A binder to this site on a phosphopantetheine-binding protein from Nocardia faces a mixed chemical problem. Exposed hydrophobic side chains sit among acidic groups and a few arginines, so covering the greasy parts means bringing charges close that need suitable partners. The structures are models, and the effect of each change was judged from a predicted interface, with nothing measured.

Target sequence: MSERSLSGTAAETIVREALRGFADEAQIRGIEPDEPIREILELDSIDYLTFVERVSAALGERIDEEQYPPVATIRSWTQLVGEMGGGPGDQAPADGDR

Starting antibody Fv: VH: QVQLQESGPGLVKPSETLSLTCTVSGGSSPDDVELLGWIRQPPGKGLEWIGSIFNGRRTFYNPSLKSRVTISVDTSKNQFSLKMNSMTAADTAVYYCARETFFYYFSDSERRKELKSYWGQGTLVTVSS VL: QSALTQPPSVSGAPGQRVAISCTGSSANIGAGDSVHWYQQLPRTAPKLLIYGNSNRASGVPDRFSGSQSGTSASLVITGLQPEDEADYFCQSAEFIDQNTVFGTGTKVTVL

Structure prediction before any mutation:
């Protein structure tokens, strides 16, 4: 059983960078780990899907709706990203497909 | 100057599979958020969403049609397609493809979000013996 | 999962105000789904008019405005013009739950 996870710092960076454009950079850096990001940033469904697809692209992993954290926070998404980051290359399409 | 054009058969026999293709020409930047969709309109009636594909990777389908619909993308040809199985007379409609994008931009030192929407001309598909 | 309900028709004289309601439920508009509005001129494809409840699409005159409250949305046309004679459709756009639905449509007649 071989599985690799991203560091917590690397996972959090992916999550915060996926919020680019929804607030200024200082506001994104200042979001507390347990704040509900959909509410505080007023993300509609397209905005939230955009965030998810940015996370998915950074991981190279598909994220199904069943996997979304029940409450979207920096902490809950960082935890998911960290767990999903084990399994490089084999599970993602090659970048040349883009 | 984004243009969409539907192509495919205008006549389909009952129980057969409809295959339509939408060719997208023009378009912009890799930073776009993109939603590609299929919508139909029976003659003289309203619009019905069939399904969409988000950023070429995630599909969403109308639950009432989901069991017989597949949407796919061919990025090398700038095309996306609709397959609909088990066609019946009730499926006779004009079929539209559409492209919607969201853009973030700055105007007067404020961030703004803009949706742009482009539709094909539509193609009539008649289901008849 | 039902279509959003719109009046089948509304009418007004040139220069008047007409309003088109779009009634949903607590499961769509009432849950915060964005509402879009489309104009469809005879024998043409629909054209986006309003998105995100109240934002006008590029090139749409400011006599068109949209709003949302509770489980309903509204499109208002002020200063009605002959070219506004068309069918109008609302759309509830929530993709995560796959609840993207159109309204039943409203024909606007300019008298």
């Amino acid at each position: 059983m071989s599985e690799r996870s991203l560091s917590g710092t690397a996972a959090e960076t992916i999550v915060r960078e996926a919020l680019r454009g929804f607030a200024d950079e200082a506001q994104i850096r200042g979001i507390e780990p347990d704040e509900p990001i959909r509410e505080i940033l007023e993300l509609d469904s397209i905005d939230y899907l955009t965030f998810v697809e940015r996370v998915s692209a950074a991981l190279g992993e598909r994220i199904d709706e069943e996997q979304y954290p029940p409450v979207a926070t920096i902490r809950s998404w960082t935890q998911l990203v960290g767990e999903m980051g084990g399994g490089p290359g084999d599970q993602a399409p090659a970048d040349g497909d883009r | 100057q984004v243009q969409l054009q539907e192509s495919g058969p205008g006549l389909v026999k009952p129980s057969e599979t409809l295959s339509l293709t939408c060719t997208v020409s023009g378009g912009s930047s890799p930073d776009d958020v993109e939603l590609l969709g299929w919508i139909r309109q029976p003659p003289g009636k309203g619009l019905e969403w069939i399904g969409s594909i988000f950023n070429g990777r995630r599909t969403f389908y109308n639950p009432s049609l989901k069991s017989r619909v597949t949407i796919s993308v061919d990025t090398s040809k700038n095309q996306f397609s609709l397959k609909m199985n088990s066609m019946t007379a009730a499926d006779t409609a004009v079929y539209y493809c559409a492209r919607e994008t969201f853009f973030y931009y700055f105007s007067d030192s404020e961030r703004r979000k803009e949706l742009k929407s482009y539709w094909g001309q539509g193609t009539l598909v008649t289901v008849s013996s | 999962q039902s279509a959003l309900t719109q009046p089948p028709s509304v009418s007004g004289a040139p220069g008047q105000r007409v309003a088109i309601s779009c009634t949903g439920s607590s499961a769509n508009i009432g849950a915060g789904d964005s509402v879009h509005w489309y104009q469809q001129l005879p024998r043409t494809a629909p054209k986006l008019l309003i998105y995100g409840n109240s934002n006008r699409a590029s090139g749409v005159p400011d006599r068109f405005s949209g709003s949302q409250s509770g489980t309903s949305a509204s499109l208002v046309i002020t200063g009605l013009q002959p070219e506004d004679e068309a069918d109008y459709f609302c759309q509830s756009a929530e993709f995560i739950d796959q609840n993207t639905v159109f309204g039943t449509g409203t024909k606007v007649t300019v008298l």

Numbering is sequential along each chain. H: and L: mark the antibody's heavy and light chains, and residues without a prefix belong to the target.

In the starting model, CDR-H2 lay against the helix carrying Ile46, Leu49, Thr50 and Glu53. CDR-H3 reached Phe22, Asp44, Ile46 and Asp47, while CDR-L3 sat around Ser45 and Tyr48. This design was the first running best.

## Mutant 1: L:Ser34Gly

Predicted affinity was essentially unchanged by L:Ser34Gly in CDR-L1. The serine had only grazed Asp44, and glycine made no consistent contact, so there was apparently little to lose in this pose. The starting design stayed the running best.

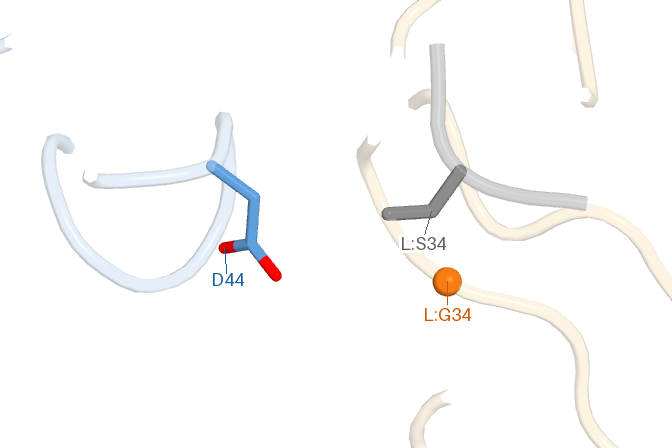
L:Ser34Gly beside target Asp44, with the old side chain gray, the new one orange and target residues blue. Only one of the repeated predictions is pictured each time, with dashes for its possible hydrogen bonds; the text goes by what most predictions agree on, which may be fewer bonds.

## Mutant 2: H:Phe102Asp

H:Phe102Asp, in CDR-H3, made predicted affinity fall sharply. The phenylalanine had rested on Ile46, and the mutant could not be placed reliably on the target. Aspartate probably both removed hydrophobic cover and put negative charge near Asp44 and Asp47.

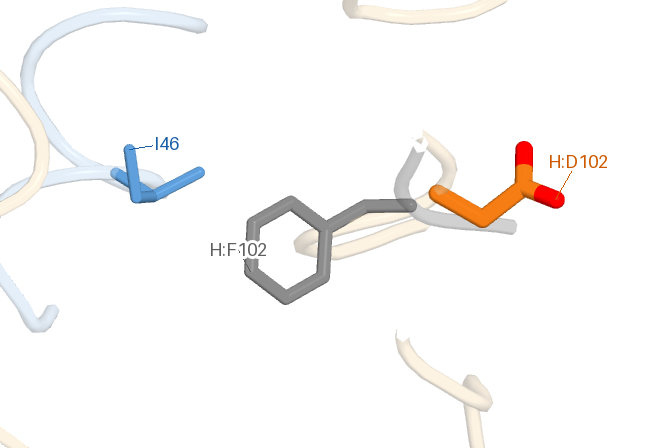
H:Phe102Asp laid onto the earlier pose, with target Ile46.

## Mutant 3: H:Phe54Tyr + H:Tyr104His + H:Lys113Gly

With H:Phe54Tyr + H:Tyr104His + H:Lys113Gly, predicted affinity fell a long way. In CDR-H2, H:Phe54 had covered Ile46, Leu49, Thr50 and Glu53. In CDR-H3, H:Tyr104 had leaned on Phe22 and hydrogen-bonded to Asp47, while H:Lys113 formed salt bridges with Asp44 and Asp47. No dependable pose remained, and the loss could not be assigned to one change.

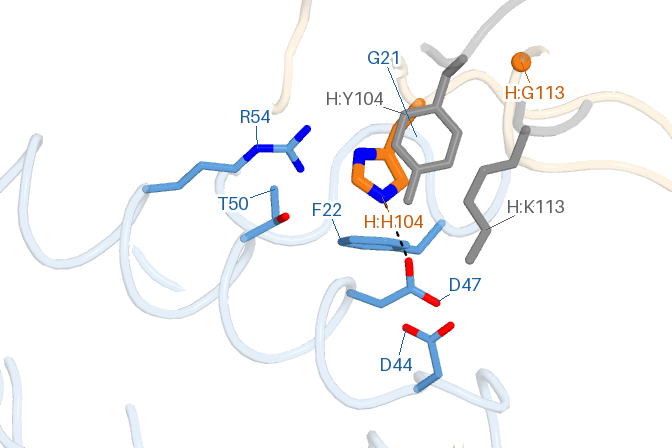
H:Tyr104His and H:Lys113Gly, with target residues including Phe22, Asp44 and Asp47.

## Mutant 4: H:Phe54Ile

Predicted affinity fell with H:Phe54Ile. Isoleucine still reached Leu49 and Glu53 but lost Ile46 and Thr50. Although hydrophobic, the shorter, branched side chain seemed unable to span the helix face as the flat ring had.

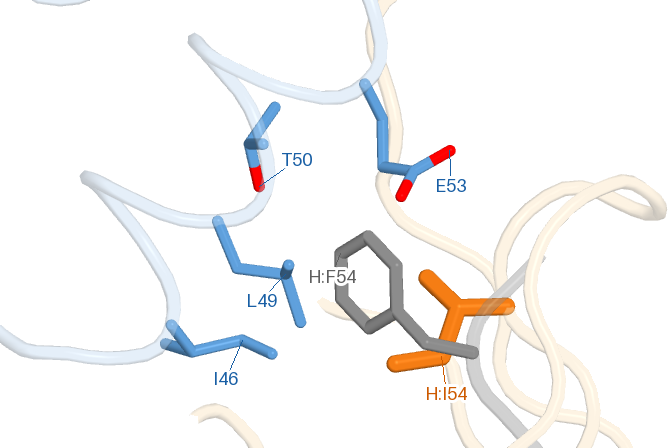
H:Phe54Ile with target Ile46, Leu49, Thr50 and Glu53.

## Mutant 5: H:Phe106Gly + H:Arg111Asn + L:Asp97Thr

The combination H:Phe106Gly + H:Arg111Asn + L:Asp97Thr raised predicted affinity and became the running best. Position H:106 in CDR-H3 and position L:97 in CDR-L3 made no stable target contact before or after. H:Arg111 had lain against Gly21 and Phe22, and asparagine kept only Phe22.

The pose also shifted. L:Asp33 in CDR-L1 settled against Ser45 and hydrogen-bonded to both its side chain and backbone. Meanwhile L:Phe95 left Ile46, and L:Ile96 left Ser45 and Tyr48. The new polar contacts may have driven the gain, but no individual change could be credited.

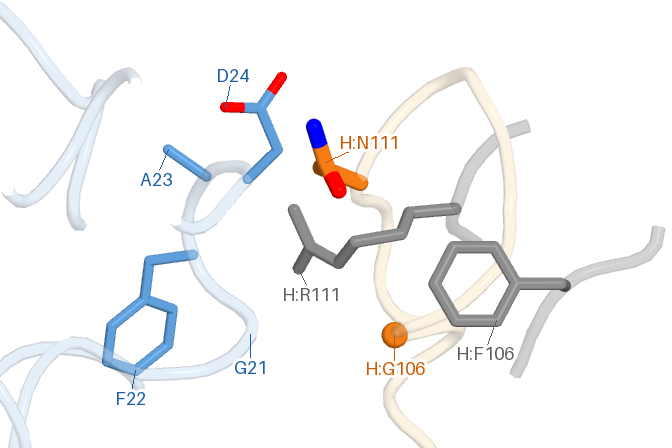
H:Arg111Asn and H:Phe106Gly, with target Gly21, Phe22, Ala23 and Asp24.

## Mutant 6: L:Phe95Glu

A steep fall in predicted affinity followed L:Phe95Glu in CDR-L3, and the change was set aside. The phenylalanine had lain against Arg38 and hydrogen-bonded to it through the backbone. The mutant adopted a different pose, with the glutamate just brushing Glu17. With the whole binder relocated, the result said little about the local chemistry.

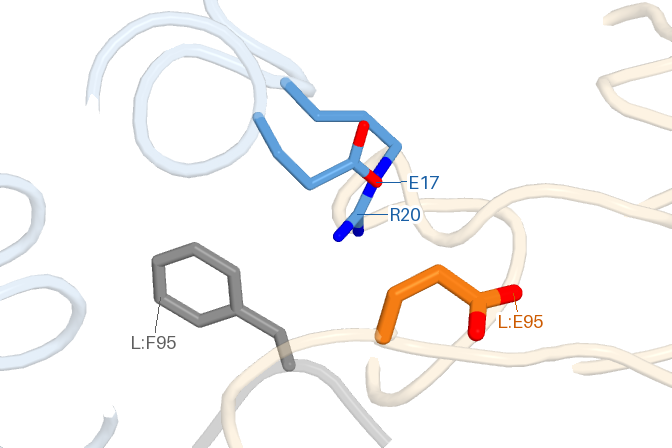
L:Phe95Glu with target Glu17 and Arg20, the old binder laid onto the new pose.

## Mutant 7: H:Tyr104Ala

H:Tyr104Ala lowered predicted affinity greatly. Tyrosine had covered Phe22 and Asp47 and hydrogen-bonded to the latter, whereas alanine only skimmed Arg54. H:Arg112 gained a salt bridge with Asp47, but H:Lys113 lost its bridge with Asp44. Removing the ring and hydroxyl apparently disturbed the neighboring charge pairs too.

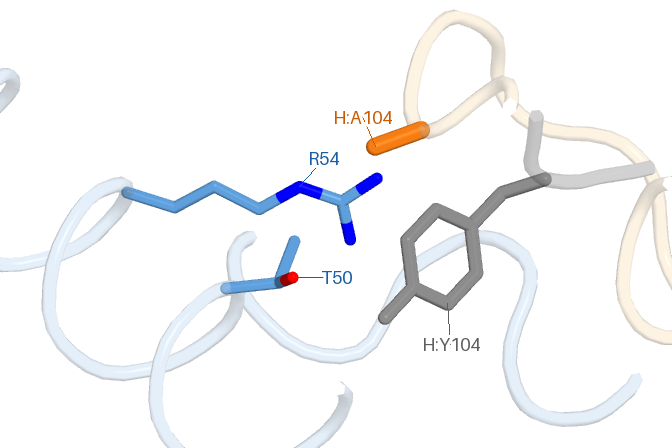
H:Tyr104Ala with target Thr50 and Arg54, the old binder laid onto the new pose.

## Mutant 8: L:Glu94Thr

Predicted affinity fell heavily on making L:Glu94Thr in CDR-L3. The glutamate had made only glancing contact with Ser45, yet the mutant had no trustworthy pose. The contacts did not explain this, though an effect on loop shape was possible.

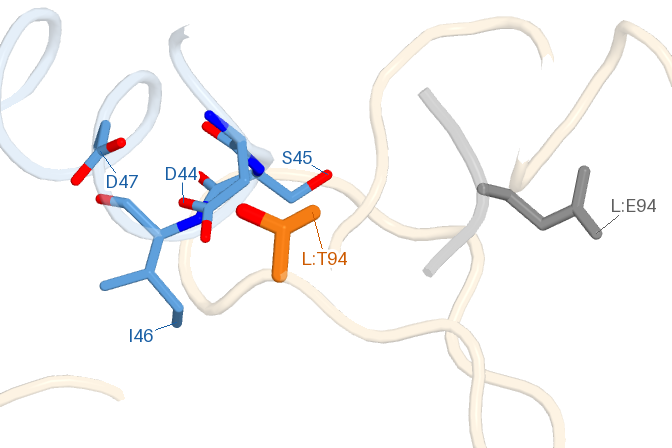
L:Glu94Thr laid onto the earlier pose, with target Asp44, Ser45, Ile46 and Asp47.

## Mutant 9: H:Tyr104Phe + H:Lys113Pro + L:Ser34Thr

Together, H:Tyr104Phe + H:Lys113Pro + L:Ser34Thr produced a large fall in predicted affinity. Phenylalanine kept Phe22 and reached Thr50 but had no hydroxyl for Asp47. Proline gave up both of the lysine's salt bridges and scarcely met Asp47, which paired with H:Arg112 instead. L:Ser34 by now hydrogen-bonded to Asp44, and threonine preserved that bond. The heavy-chain changes were therefore the likelier cause, although their effects could not be separated.

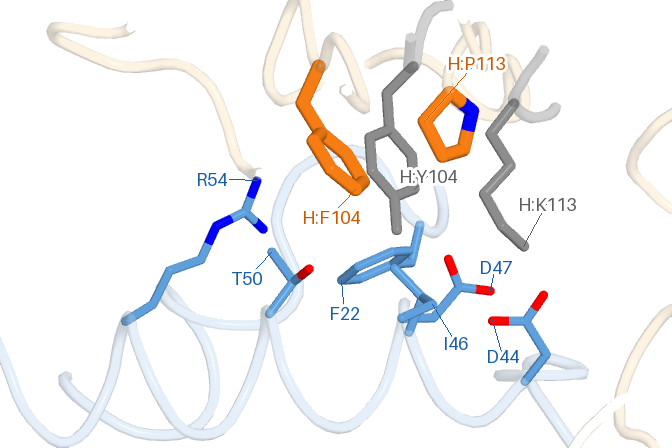
H:Tyr104Phe and H:Lys113Pro, with target residues including Phe22, Asp44, Asp47 and Thr50.

## Mutant 10: H:Phe54Leu

H:Phe54Leu brought predicted affinity down. Like isoleucine, leucine held Leu49 and Glu53 while losing Ile46 and Thr50, again suggesting that the ring's breadth mattered. Elsewhere H:Asp32 gained a salt bridge with the target's Arg54, and H:Arg58 no longer sat close to Arg62, but these did not make up the difference.

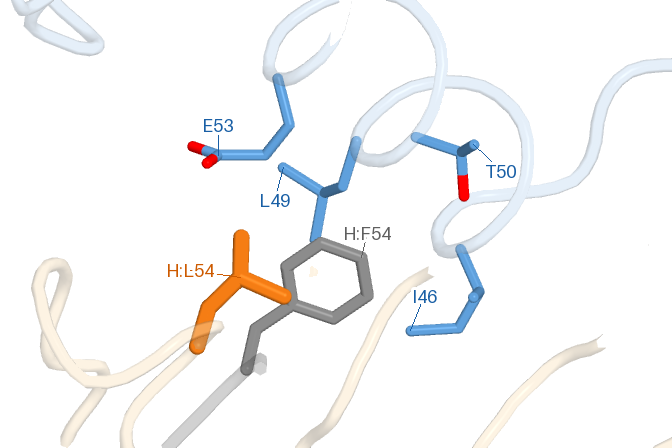
H:Phe54Leu with target Ile46, Leu49, Thr50 and Glu53.

## Mutant 11: H:Tyr104Asn

With H:Tyr104Asn, predicted affinity declined. Asparagine kept no lasting contact where tyrosine had engaged Phe22 and Asp47. Its amide can donate hydrogen bonds, but it was probably too short to deliver one here.

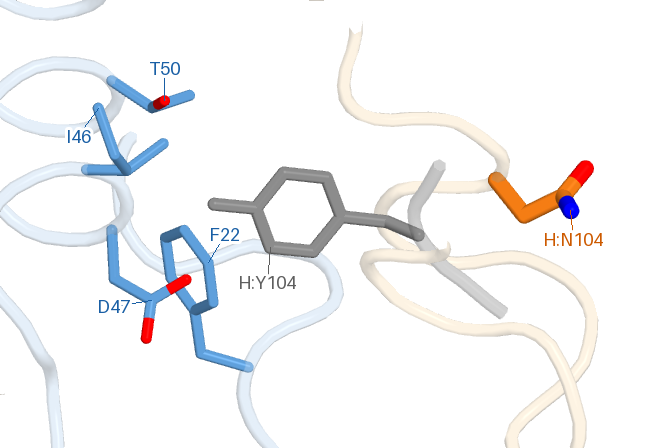
H:Tyr104Asn with target Phe22, Ile46, Asp47 and Thr50.

## Mutant 12: H:Phe54Leu + L:Asp33Asn + L:Gln98Met

Predicted affinity fell markedly for H:Phe54Leu + L:Asp33Asn + L:Gln98Met. The changes affected the ring on the helix, the aspartate hydrogen-bonded to Ser45, and a CDR-L3 glutamine lying against Ser45 and Leu49. The model found no convincing placement. Since H:Phe54Leu alone had cost less, one or both light-chain changes probably added to the loss.

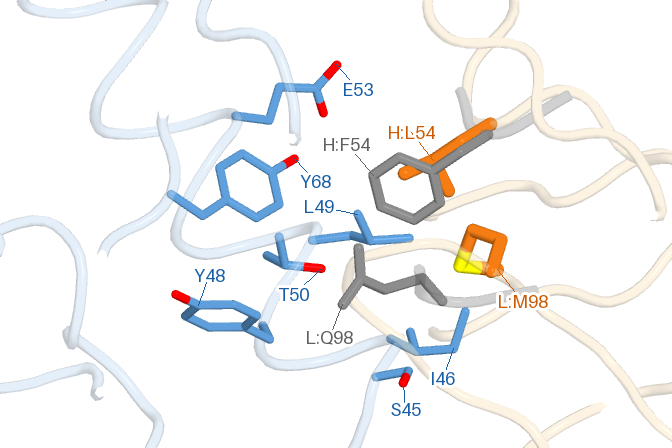
H:Phe54Leu and L:Gln98Met laid onto the earlier pose, with target residues including Ser45, Ile46, Leu49 and Glu53.

## Mutant 13: H:Tyr104Met

The change H:Tyr104Met reduced predicted affinity. Methionine retained Phe22 and picked up Gly21, but the contact and hydrogen bond with Asp47 disappeared. Alongside alanine and asparagine, this suggested that the position needed both hydrophobic bulk and a donor with long reach.

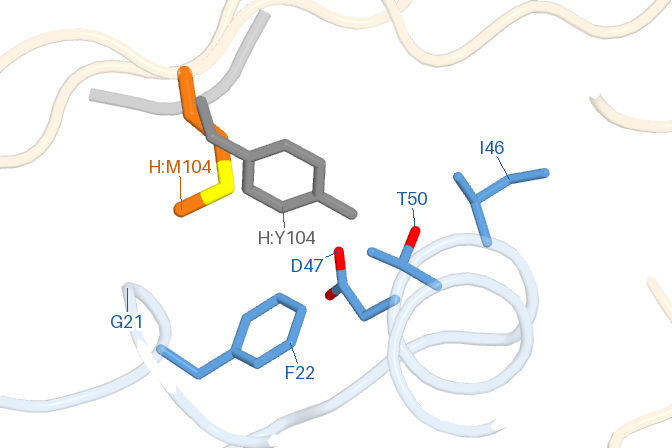
H:Tyr104Met with target Gly21, Phe22, Ile46, Asp47 and Thr50.

## Mutant 14: L:Asp33His

L:Asp33His sent predicted affinity far down. Aspartate had hydrogen-bonded to the side chain and backbone of Ser45, whereas histidine had no regular partner and the binder sat in a different pose. A bulkier, mostly neutral ring presumably could not replace the compact carboxylate as an acceptor.

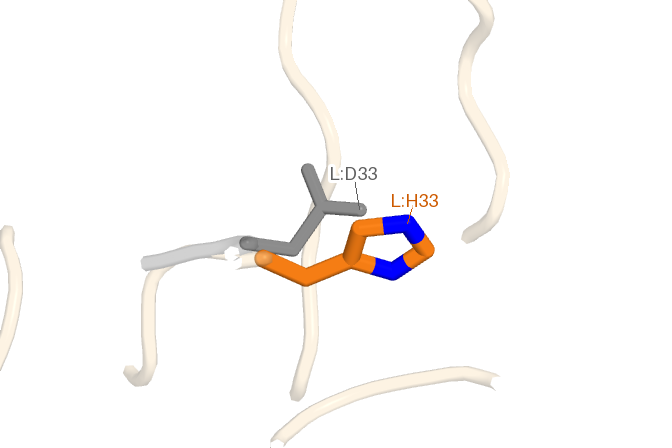
L:Asp33His, with the old binder laid onto the new pose and no target residues drawn.

## Mutant 15: L:Gly32Thr

There was a large fall in predicted affinity with L:Gly32Thr in CDR-L1. Glycine had been only marginally in contact with Asp44, and the mutant's placement was uncertain. Lost contacts could not account for this. A branched side chain may have crowded the site or altered the backbone next to L:Asp33.

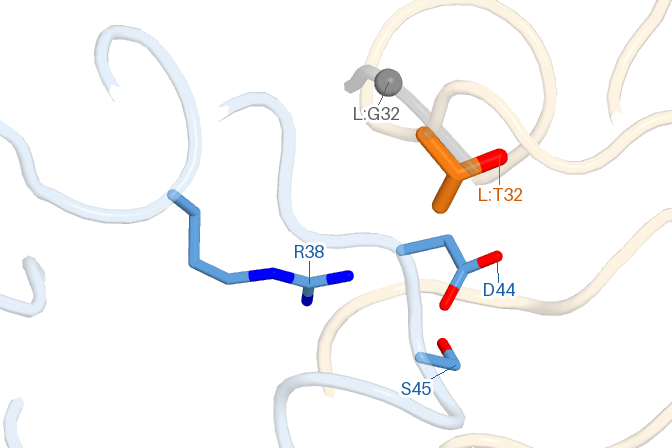
L:Gly32Thr laid onto the earlier pose, with target Arg38, Asp44 and Ser45.

## Mutant 16: H:Phe54Arg

Under H:Phe54Arg, predicted affinity fell severely. No credible pose emerged, although Glu53 might have offered a salt bridge. The phenylalanine had also covered Ile46, Leu49 and Thr50, a largely nonpolar surface that was probably a poor home for a charged guanidinium group.

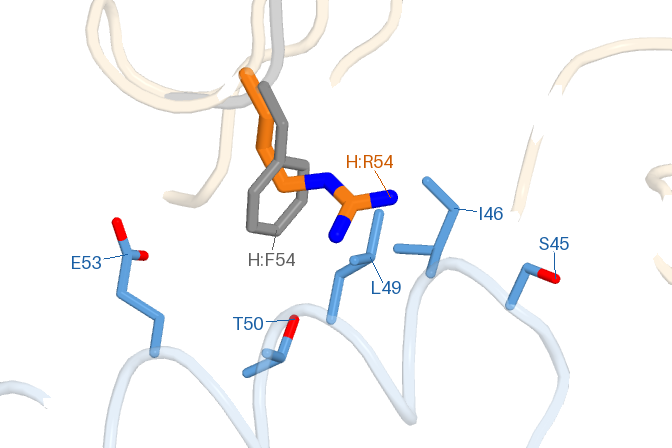
H:Phe54Arg laid onto the earlier pose, with target Ser45, Ile46, Leu49, Thr50 and Glu53.

## Mutant 17: H:Arg58Thr

Predicted affinity rose with H:Arg58Thr in CDR-H2, and the change joined the running best. In the starting design this arginine had formed salt bridges with Glu53 and Glu65. By this stage it had only a hydrogen bond to Tyr68, while still sitting near the like charge of Arg62.

Threonine merely grazed Glu53, so relief of repulsion was a plausible benefit. CDR-H3 may also have contributed, since H:Ser107 now met Phe22 and H:Ser109 hydrogen-bonded to Glu42.

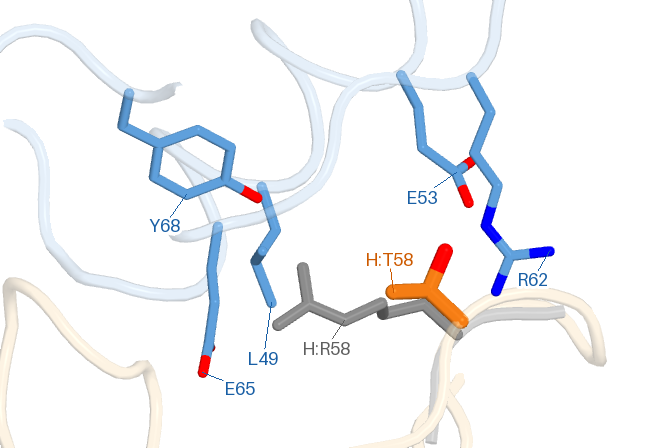
H:Arg58Thr with target Leu49, Glu53, Arg62, Glu65 and Tyr68.

## Mutant 18: L:Phe95Glu

Made on the new running best, L:Phe95Glu increased predicted affinity and was kept. The phenylalanine had been lying against Arg38, Asp44, Ser45 and Tyr48. Glutamate gave up that packing and made a backbone hydrogen bond to Arg38. Its charge may have suited the nearby arginine, but it formed no salt bridge, so the contacts did not fully explain the gain.

The same change had been very costly in mutant 6, whose sequence differed only in retaining H:Arg58. Its predicted effect thus depended on the background.

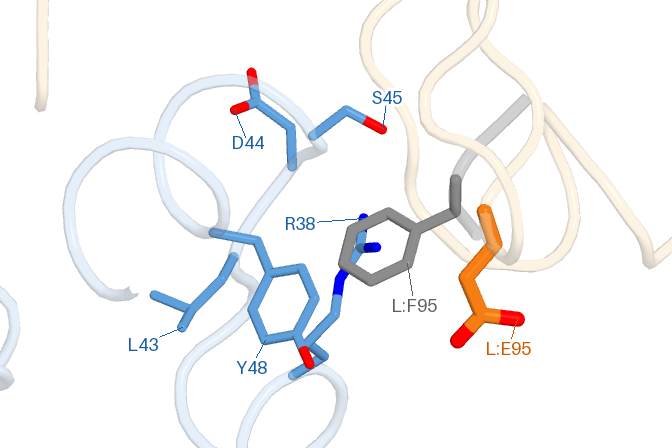
L:Phe95Glu with target Arg38, Leu43, Asp44, Ser45 and Tyr48.

## What the target wanted

The best design overall carried H:Arg58Thr + H:Phe106Gly + H:Arg111Asn + L:Phe95Glu + L:Asp97Thr. Its predicted affinity was far above that of the start, and its interface was modelled with confidence.

Final sequence: VH: QVQLQESGPGLVKPSETLSLTCTVSGGSSPDDVELLGWIRQPPGKGLEWIGSIFNGRTTFYNPSLKSRVTISVDTSKNQFSLKMNSMTAADTAVYYCARETFFYYGSDSENRKELKSYWGQGTLVTVSS VL: QSALTQPPSVSGAPGQRVAISCTGSSANIGAGDSVHWYQQLPRTAPKLLIYGNSNRASGVPDRFSGSQSGTSASLVITGLQPEDEADYFCQSAEEITQNTVFGTGTKVTVL

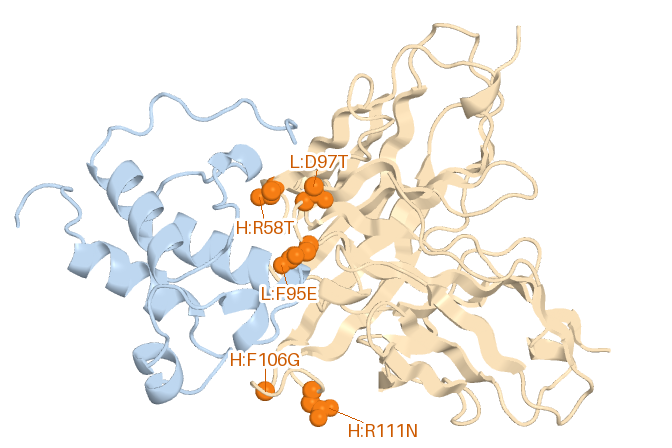
The final complex, with the target pale blue, the binder pale orange and side chains that differ from the start as orange spheres.

The predictions favored aromatic cover for the exposed hydrophobic residues. H:Phe54 spanned Ile46, Leu49, Thr50 and Glu53, and H:Phe102 also covered Ile46. H:Tyr104 suited a mixed spot, lying on Phe22 while hydrogen-bonding to Asp47 and Thr50.

Around these rings, the models paired target acids with cations and donors. H:Lys113 bridged Asp44 and Asp47, H:Arg112 joined it at Asp47, and H:Arg57 and H:Asn55 met Glu53. Support for these was mainly structural, as none was changed alone. On the light chain, the predictions favored a compact acid at L:33, which hydrogen-bonded to Ser45 and ended in a salt bridge with Arg38. They also favored keeping L:Gly32 and L:Glu94 despite their slight contacts.

The predictions argued against aliphatic or charged replacements at H:54, an acid at H:102, and side chains at H:104 that could not serve both Phe22 and Asp47. Near Arg62 they preferred a small neutral residue to arginine at H:58, and glutamate at L:95 was favored only with that threonine in place.